The starting design is an antibody Fv modelled against diaminopimelate epimerase from the Brucella/Ochrobactrum group, of which the sequence here may be a single domain. It sits with CDR-H3 and CDR-L2 against a target helix and the loop that follows, while CDR-H1 lies along a neighbouring strand.

Target: MAVTLLHGTGNLICDGVDVGGVEFSIASPEDGPDVTRRGKVWGNKAAVAAAMNATKTELAVPESGGLLLLDIQEQDRDGGALFTVLQPATV

Starting design: VH: QVQLVQSGAEVKKPGASVKVSCKASGYYSRYLNIHWVRQAPGQRLEWMGWINLYSGETRYSQKFQDRVTITRDTSTTTAYMELSSLRSEDTAVYYCALGRALSPGSNLKIWGQGTMVTVSS VL: DIVMTQSPDSLAVSLGERATINCKSSQSLFDSDKNKNYVAWYQQKPGQPPNLLIYWGSIRQSGVPDRFSGSGSGTDFTLTISSLQAEDVAVYYCHQTYDEPLTFGGGTKVEIK

A model of the two together, with the target as the first chain:
């Protein structure tokens, strides 16, 4: 039930291209069997549109220093893109 | 990135069936659909249907639904399109294409190389 | 079925000049909830699959040169190539993604004059 919220700014990487900065929010479950992290990106209409058309979307989060692989689901009425966080792709 | 590689060209007689494969490498999203689109020589592109590789959900163009079956194999990330009761007018290049699972608004961003199917007596 | 009608069927344009391709749909492709026009433009060169240029009416796909632009709304849409280059010789298709079956226009062949 309890979740940890992470909120900030980051850059979207769509199909290997940095499409610009966005605001983001990610809710991380603190315990329980469902560890799926869910979130939203918004604030940069062009970047969000690119994510809604991309086959691979990553979020660069400065605080973590890494890339989060996003499974973009849908765009809400306010223009934000909803997602779940995926495990990194295996190479 | 994501790539779509299709099976090779086919030559078939009228009345036969053809099954074209489309392997998606790098695929990992539940929210992507594989579409099938054909193009007869000198003709416009014609949408046939789509499948979601994760869920197996399908949609068919009503024109083709009696003769086309779209399937997938999740273990190989491969979609298949089978067209039965072939006629000479089914001679075309058959493409698979990848887009976001959006309804409406799914744009066809990544395309396979195409598979030529020739139907001749 | 939504009919997509392209004009002209073919177009000859001098290098560096402007090419304009029109597409009309038999019904509106505008979604007021999402503020989007569900039309895309594809370029197809001989022996190749189509290549996405413009989506949702006016958004340029990544890697597509700035000389390509899409405009229009509702039922009337335009693809413009502001300064035609030799590599732009191709057939261009509009495509609606508003309602199934997802139909294409008849194509416009662009050639160098």
């Amino acid at each position: 039930m309890a979740v940890t919220l992470l909120h900030g700014t980051g850059n979207l990487i769509c199909d290997g291209v940095d499409v610009g900065g966005v605001e983001f929010s990610i809710a991380s479950p603190e315990d329980g069997p469902d560890v799926t992290r869910r979130g939203k990106v918004w604030g940069n209409k062009a970047a969000v549109a690119a994510a809604m058309n991309a086959t691979k979307t990553e979020l660069a989060v400065p605080e973590s220093g890494g890339l989060l692989l996003l499974d973009i689901q849908e765009q809400d009425r306010d223009g934000g893109a909803l997602f779940t966080v995926l495990q990194p792709a295996t190479v | 990135q994501v790539q779509l590689v299709q099976s090779g060209a086919e030559v078939k007689k009228p009345g036969a069936s053809v099954k074209v494969s489309c392997k998606a490498s790098g695929y990992y999203s539940r929210y992507l659909n594989i579409h099938w689109v054909r193009q007869a020589p000198g003709q416009r592109l014609e949408w046939m249907g789509w499948i979601n590789l994760y869920s197996g959900e399908t949609r068919y163009s009503q024109k083709f639904q009696d003769r086309v079956t779209i399937t997938r194999d999740t273990s190989t990330t491969t979609a298949y399109m089978e067209l039965s009761s072939l006629r000479s007018e089914d001679t075309a290049v058959y493409y698979c294409a990848l887009g976001r699972a959006l309804s409406p608004g799914s744009n066809l961003k990544i395309w396979g190389q195409g598979t030529m199917v020739t139907v001749s007596s | 079925d939504i009919v997509m009608t392209q004009s002209p069927d073919s177009l000859a344009v001098s290098l560096g000049e402007r090419a304009t391709i029109n597409c009309k749909s038999s019904q509106s492709l505008f979604d007021s909830d999402k503020n989007k026009n569900y039309v895309a433009w594809y370029q197809q060169k001989p022996g190749q699959p189509p290549n996405l240029l413009i989506y949702w009416g006016s958004i340029r796909q990544s890697g597509v040169p700035d000389r390509f632009s899409g405009s229009g709304s509702g039922t009337d849409f335009t693809l413009t190539i502001s300064s035609l280059q030799a590599e732009d010789v191709a057939v261009y298709y509009c495509h609606q993604t508003y309602d199934e079956p997802l139909t294409f226009g008849g194509g416009t062949k662009v050639e160098i004059k």

Numbering is sequential along each chain. Heavy-chain Arg100 and Asn107 and light-chain Tyr55 and Gln61 gather around target Asn53, and heavy-chain Leu32 and Leu98 rest against target Thr55. Heavy-chain Ser29, Arg30 and Tyr31 meet target Asp71 on the strand. Every structure and effect here comes from comparing computed interfaces, and none is measured.

Scoring of heavy-chain Tyr31 to Leu and Arg100 to Tyr, with light-chain Lys36 to Thr and Gln61 to Asn, places predicted binding below the starting baseline. In that order, the original residues hydrogen-bond to target Gln73, the Ile72 backbone, Gln75 and Asn53. The variant has no reliable placement on the target. Disturbing these bonds may be the cause, but no single replacement can be blamed, and none is kept.

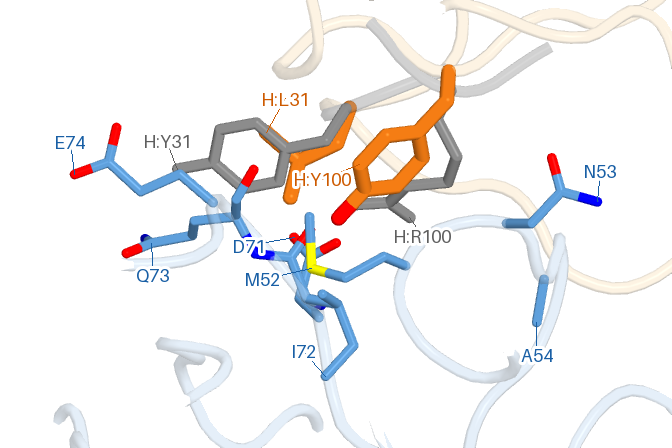
Heavy-chain Arg100 to Tyr and Tyr31 to Leu, overlaid on the earlier pose near target Asn53, Asp71 and Ile72, with old side chains gray, new ones orange and target residues blue. Each close-up shows one of several predicted models, with close polar atoms joined by dashes; only those that persist from model to model count as bonds in the text.

Heavy-chain Lys109 to Asn gives a predicted affinity gain. In CDR-H3, the lysine forms a salt bridge with target Asp15 and leans on Ala54. The asparagine instead hydrogen-bonds to the backbone of target Asn53 and sits against Thr55, suggesting that a short amide fits the end of the helix better. Elsewhere, heavy-chain Tyr27 reaches target Thr55 and light-chain Trp56 reaches target Asn53, while light-chain Lys36 loses its bond to target Gln75. This variant becomes the baseline.

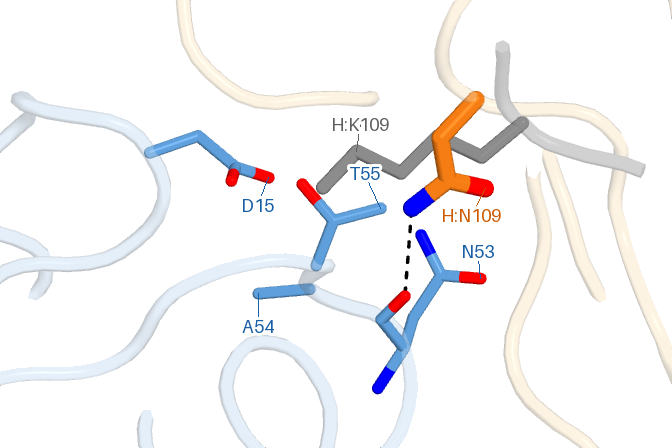
Heavy-chain Lys109 to Asn beside target Asp15, Asn53, Ala54 and Thr55.

Consider light-chain Ser62 to Met, which is predicted to leave binding about the same. The CDR-L2 serine touches target Val17, and the longer, nonpolar methionine extends to Cys14 and Val19 as well. Heavy-chain Gln1 also meets target Asp15. The wider contact brings no clear benefit, so serine stays.

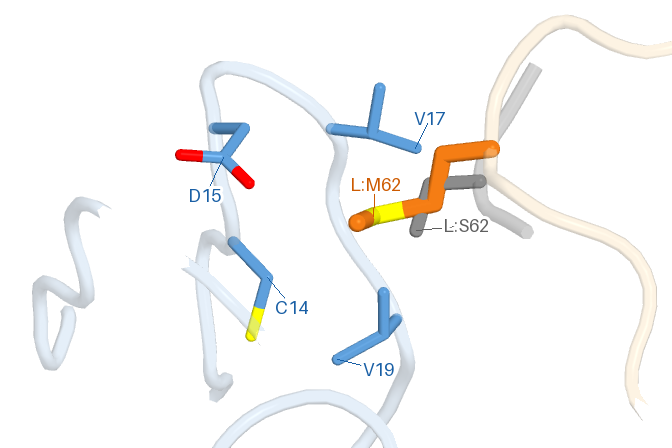
Light-chain Ser62 to Met near target Cys14, Val17 and Val19.

The expected effect on affinity of heavy-chain Tyr28 to Arg is little or none. In the baseline this CDR-H1 tyrosine has no consistent partner. Arginine lies against target Leu69, whose nonpolar side chain offers its charge nothing to pair with. The replacement is not kept.

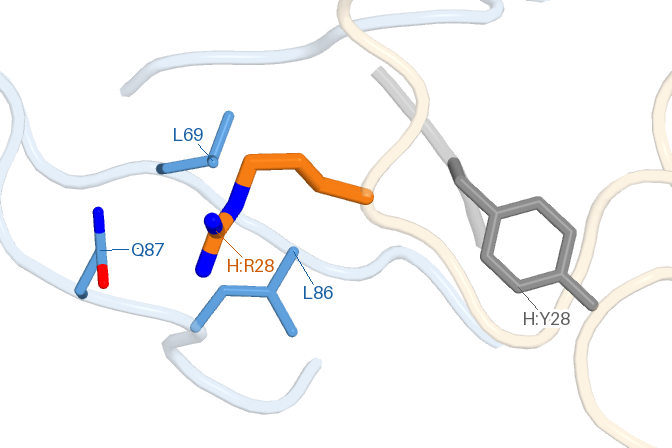
Heavy-chain Tyr28 to Arg near target Leu69, Leu86 and Gln87.

Heavy-chain Asn109 to Arg is strongly unfavorable for predicted binding. Asparagine fits against the target's Asn53 backbone and Thr55, whereas the arginine variant finds no dependable binding position. Lysine was accommodated here, so the bulky guanidinium group is a likelier problem than positive charge alone. Asn109 stays.

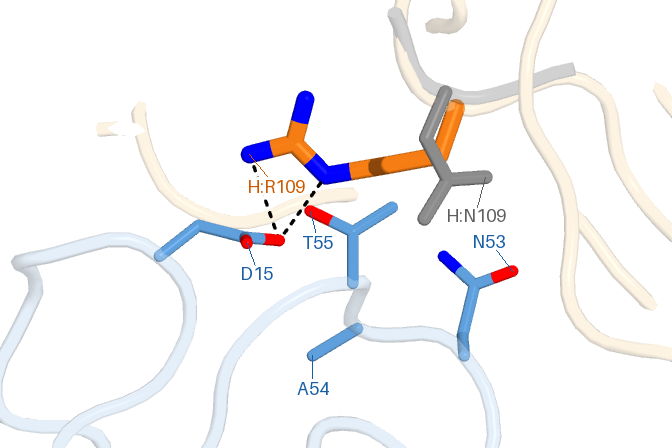
Heavy-chain Asn109 to Arg beside target Asp15, Asn53 and Thr55.

Scoring of heavy-chain Tyr27 to Gln, Tyr31 to Lys and Leu32 to Met, with light-chain Tyr55 to Val, puts predicted binding far below the baseline. Beforehand, Tyr27 spreads across target Thr55, Lys56, Leu69 and Leu86, Tyr31 covers target Asp71 and Gln73, Leu32 meets target Thr55, and Tyr55 meets target Asn53. Afterwards, the complex is too uncertain to read. Removing three aromatic rings plausibly costs much of the fitted surface, though this step cannot separate their effects. The baseline stands.

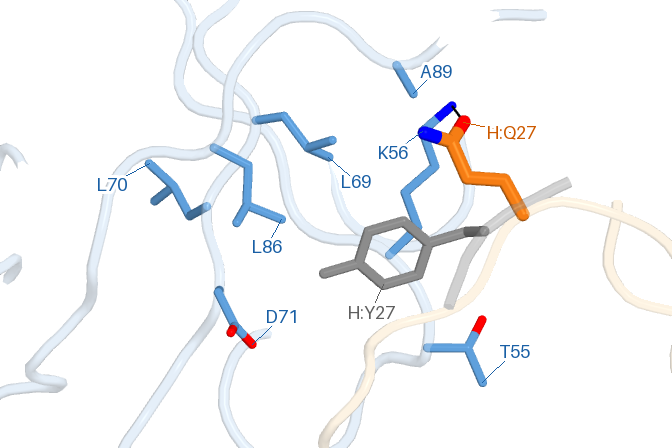
Heavy-chain Tyr27 to Gln among target Thr55, Lys56, Leu69 and Leu86.

Light-chain Tyr55 to Gln gives a large predicted affinity loss. This framework tyrosine lies against target Asn53 on the helix, and with glutamine the Fv has no convincing placement. Glutamine can still form hydrogen bonds but lacks a broad, rigid face, which suggests that the ring is what matters. The replacement is dropped.

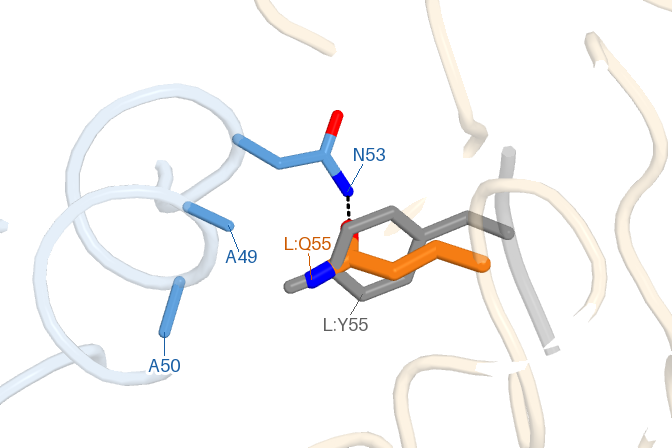
Light-chain Tyr55 to Gln beside target Ala49, Ala50 and Asn53.

Consider heavy-chain Leu98 to Thr, which is predicted to worsen binding greatly. Leucine at the base of CDR-H3 presses against target Thr55, and the variant yields no trustworthy contacts. Threonine is shorter and more polar, so it may leave a gap or support the loop less well. Leu98 stays.

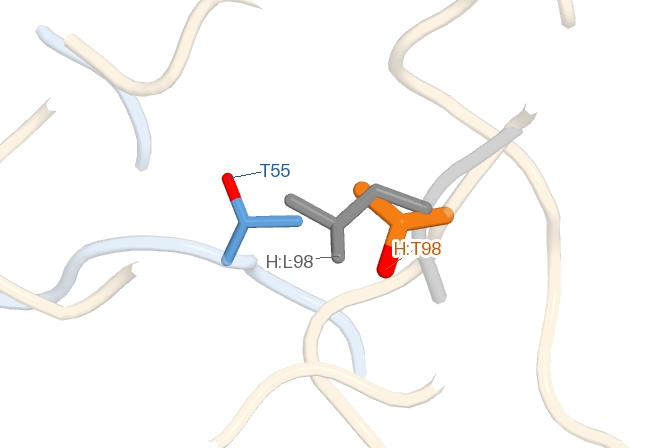
Heavy-chain Leu98 to Thr, overlaid on the earlier pose beside target Thr55.

The expected effect of heavy-chain Gly26 to Pro, Tyr31 to Asn and Leu98 to His, with light-chain Ser62 to Arg, is severely detrimental. In the baseline, Gly26 grazes target Lys56, Tyr31 engages target Asp71 and Gln73, Leu98 meets target Thr55, and Ser62 meets target Val17. The variant cannot be placed with confidence. The preceding step makes the loss of Leu98 a suspect, although proline could also distort CDR-H1. All four are discarded.

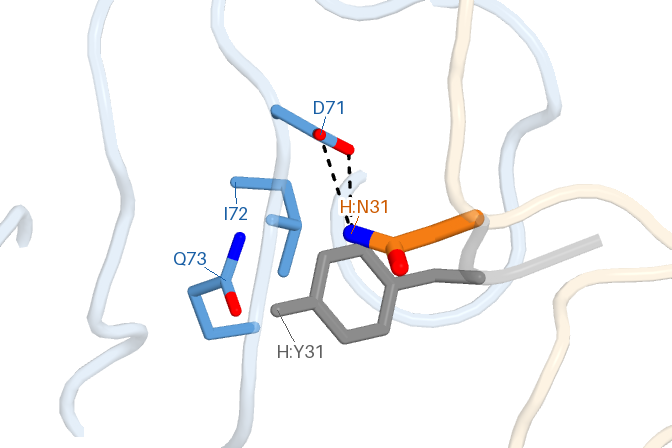
Heavy-chain Tyr31 to Asn beside target Asp71, Ile72 and Gln73.

Combining heavy-chain Leu32 to Asp and Arg100 to Lys with light-chain Lys36 to Tyr and Tyr55 to Asn is highly unfavorable for modelled binding. Baseline Arg100 lies along target Met52, Asn53 and Ala54 and bonds to the Ile72 backbone, while Lys36 has no lasting contact. No reliable complex emerges for the variant. Possible costs include a charge where Leu32 meets target Thr55, the loss of arginine's flat hydrogen-bonding group, and the missing ring beside target Asn53. The baseline is unchanged.

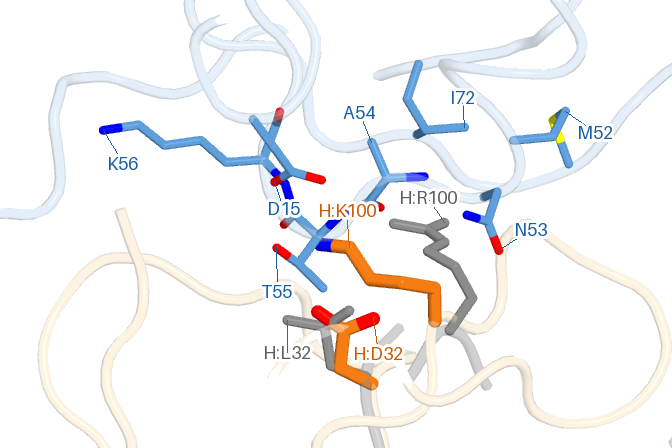
Heavy-chain Arg100 to Lys and Leu32 to Asp, overlaid on the earlier pose near target Met52, Asn53, Thr55 and Ile72.

Scoring of heavy-chain Leu102 to Val leaves predicted binding roughly level with the baseline. The CDR-H3 leucine only brushes target Met52, and the shorter valine makes no regular contact, so there seems little to lose. Heavy-chain Asn109 adds a hydrogen bond to target Asn53 without evident benefit. Valine is not adopted.

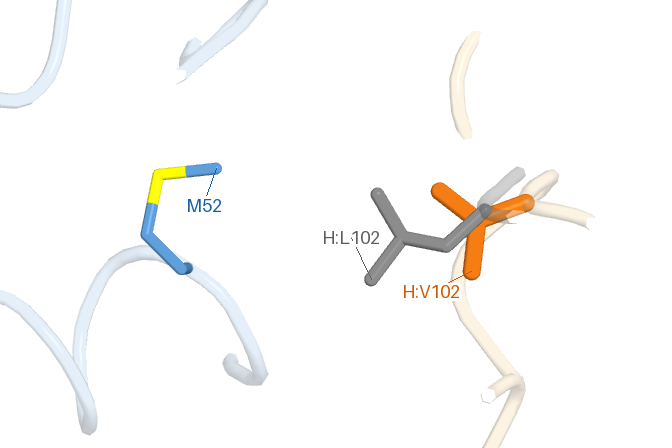
Heavy-chain Leu102 to Val near target Met52.

Heavy-chain Tyr31 to Arg, Gly99 to Ala and Leu102 to Gln, with light-chain Tyr55 to Phe, give a predicted affinity gain. Arg31 trades the tyrosine's hydrogen bond to target Gln73 for a salt bridge with target Asp71. Ala99, like the glycine, has no steady partner, and Gln102 only skims target Met52 and Asn53. Phe55 keeps a ring against target Asn53, so the hydroxyl appears dispensable in this setting.

Around them, heavy-chain Asn107 and Asn109 engage target Asn53 more fully, and light-chain Ile59 reaches target Ala49. Heavy-chain Tyr27 and Arg100 lose their packing against target Leu86 and Met52 respectively, and heavy-chain Ser29 loses its bond to target Asp71. The new salt bridge is an appealing explanation, but no variant isolates it. All four replacements enter the baseline.

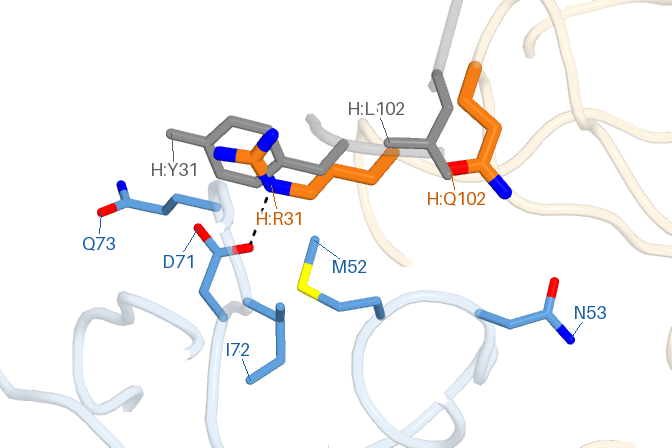
Heavy-chain Tyr31 to Arg and Leu102 to Gln near target Met52, Asn53, Asp71 and Gln73.

Consider heavy-chain Ser103 to Arg, which is expected to leave binding much as it is. Neither side chain holds a contact with the target, so this part of CDR-H3 probably has room for the extra size and charge but no use for them. Serine stays.

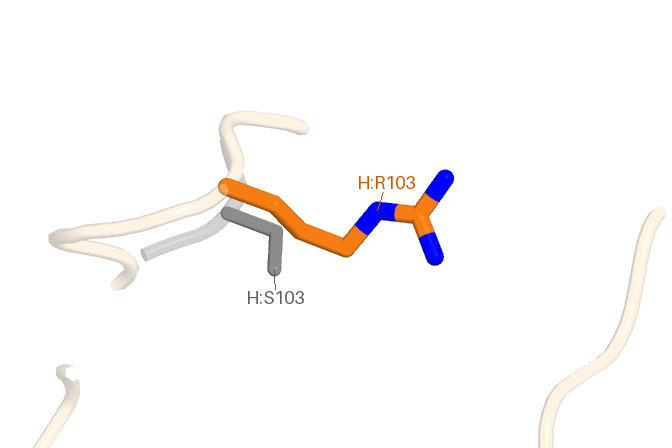
Heavy-chain Ser103 to Arg, with no target residue near enough to draw.

The predicted effect on affinity of heavy-chain Arg31 to Ala, Leu98 to Arg, Gln102 to Leu and Asn109 to Phe is strongly detrimental. The step removes the side chains that pair with target Asp71 and hydrogen-bond to target Asn53, and puts a charge where leucine meets target Thr55. The resulting placement is uncertain. Leucine at 102 was tolerated earlier, so the other three replacements are likelier causes. None is carried forward.

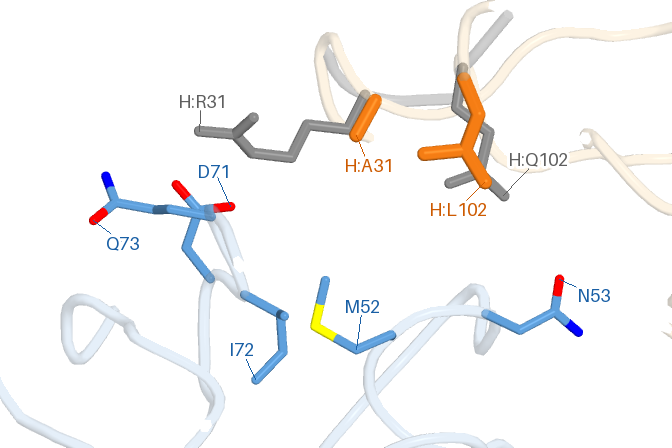
Heavy-chain Arg31 to Ala and Gln102 to Leu, overlaid on the earlier pose near target Met52, Asn53 and Asp71.

Heavy-chain Leu32 to Tyr is very unfavorable for computed binding. The tyrosine keeps the CDR-H1 contact with target Thr55 and adds a hydrogen bond to its backbone, and heavy-chain Tyr27 regains target Leu86. Meanwhile, heavy-chain Arg100 shifts its packing from target Asn53 and Ala54 to Ile72. The larger ring may crowd the centre of the interface, but the contacts do not explain so large a loss. Leu32 stays.

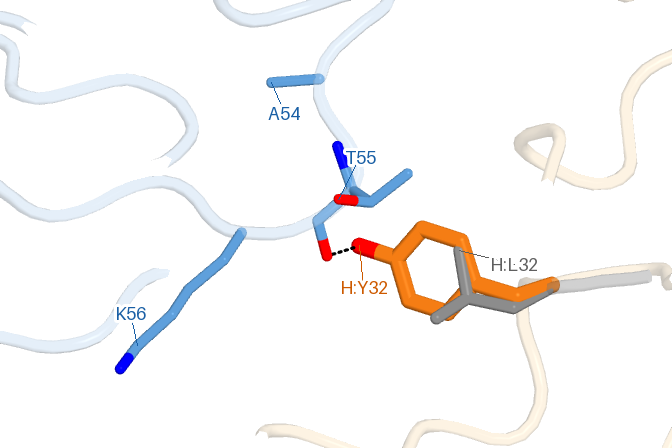
Heavy-chain Leu32 to Tyr beside target Ala54, Thr55 and Lys56.

Scoring of light-chain Gln61 to Tyr places predicted binding above the baseline. By now the CDR-L2 glutamine has only a faint contact with target Asn53. Tyrosine rests against target Asp15 and hydrogen-bonds to it, and heavy-chain Asn109 gains a bond to the same residue. Heavy-chain Arg100 exchanges packing against target Ala54 for Ile72. The gain plausibly comes from engaging Asp15, since a hydroxyl held on a rigid ring makes a good donor to a carboxylate. The replacement is kept.

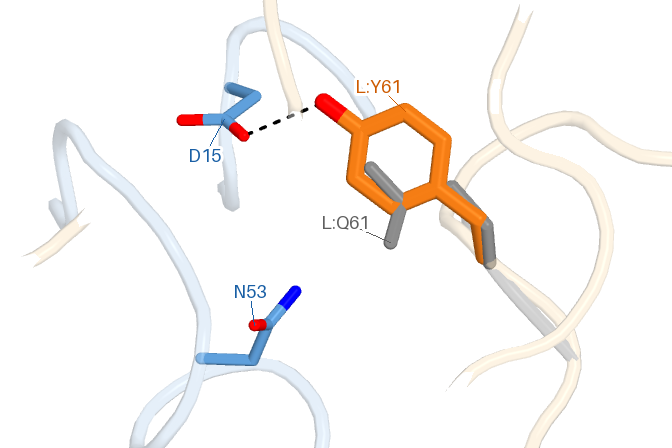
Light-chain Gln61 to Tyr beside target Asp15 and Asn53.

This variant is the best design overall, with a confidently modelled interface and far better predicted binding than the start. It carries heavy-chain Tyr31 to Arg, Gly99 to Ala, Leu102 to Gln and Lys109 to Asn, and light-chain Tyr55 to Phe and Gln61 to Tyr.

Final design: VH: QVQLVQSGAEVKKPGASVKVSCKASGYYSRRLNIHWVRQAPGQRLEWMGWINLYSGETRYSQKFQDRVTITRDTSTTTAYMELSSLRSEDTAVYYCALARAQSPGSNLNIWGQGTMVTVSS VL: DIVMTQSPDSLAVSLGERATINCKSSQSLFDSDKNKNYVAWYQQKPGQPPNLLIFWGSIRYSGVPDRFSGSGSGTDFTLTISSLQAEDVAVYYCHQTYDEPLTFGGGTKVEIK

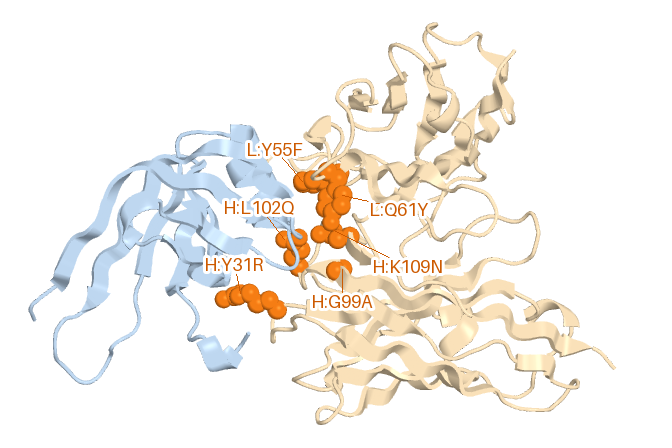
The whole final complex, with the target pale blue, the binder pale orange and side chains that differ from the start as orange spheres.

The predictions favor a binder that surrounds target Asn53 with hydrogen-bonding groups and aromatic rings. Heavy-chain Asn107 and Asn109 supply the bonds, and light-chain Phe55 and Trp56 the rings, with tyrosine also workable at 55. Heavy-chain Arg100 bridges the backbones of target Met52 and Ile72, though it is never replaced alone. Beside target Thr55, the predictions favor medium-sized nonpolar side chains, leucine at both heavy-chain 32 and 98. They also favor partners for the target's aspartates: light-chain Tyr61 for Asp15 and, less certainly, heavy-chain Arg31 for Asp71.

They argue against a long cationic side chain at heavy-chain 109, a small polar one at heavy-chain 98, a bulky tyrosine at heavy-chain 32, and loss of the ring at light-chain 55. The single replacements at heavy-chain 28, 102 and 103 and light-chain 62 make little predicted difference, even where they add contact. Modelled binding depends much more on preserving the fit around target Asn53 and Thr55.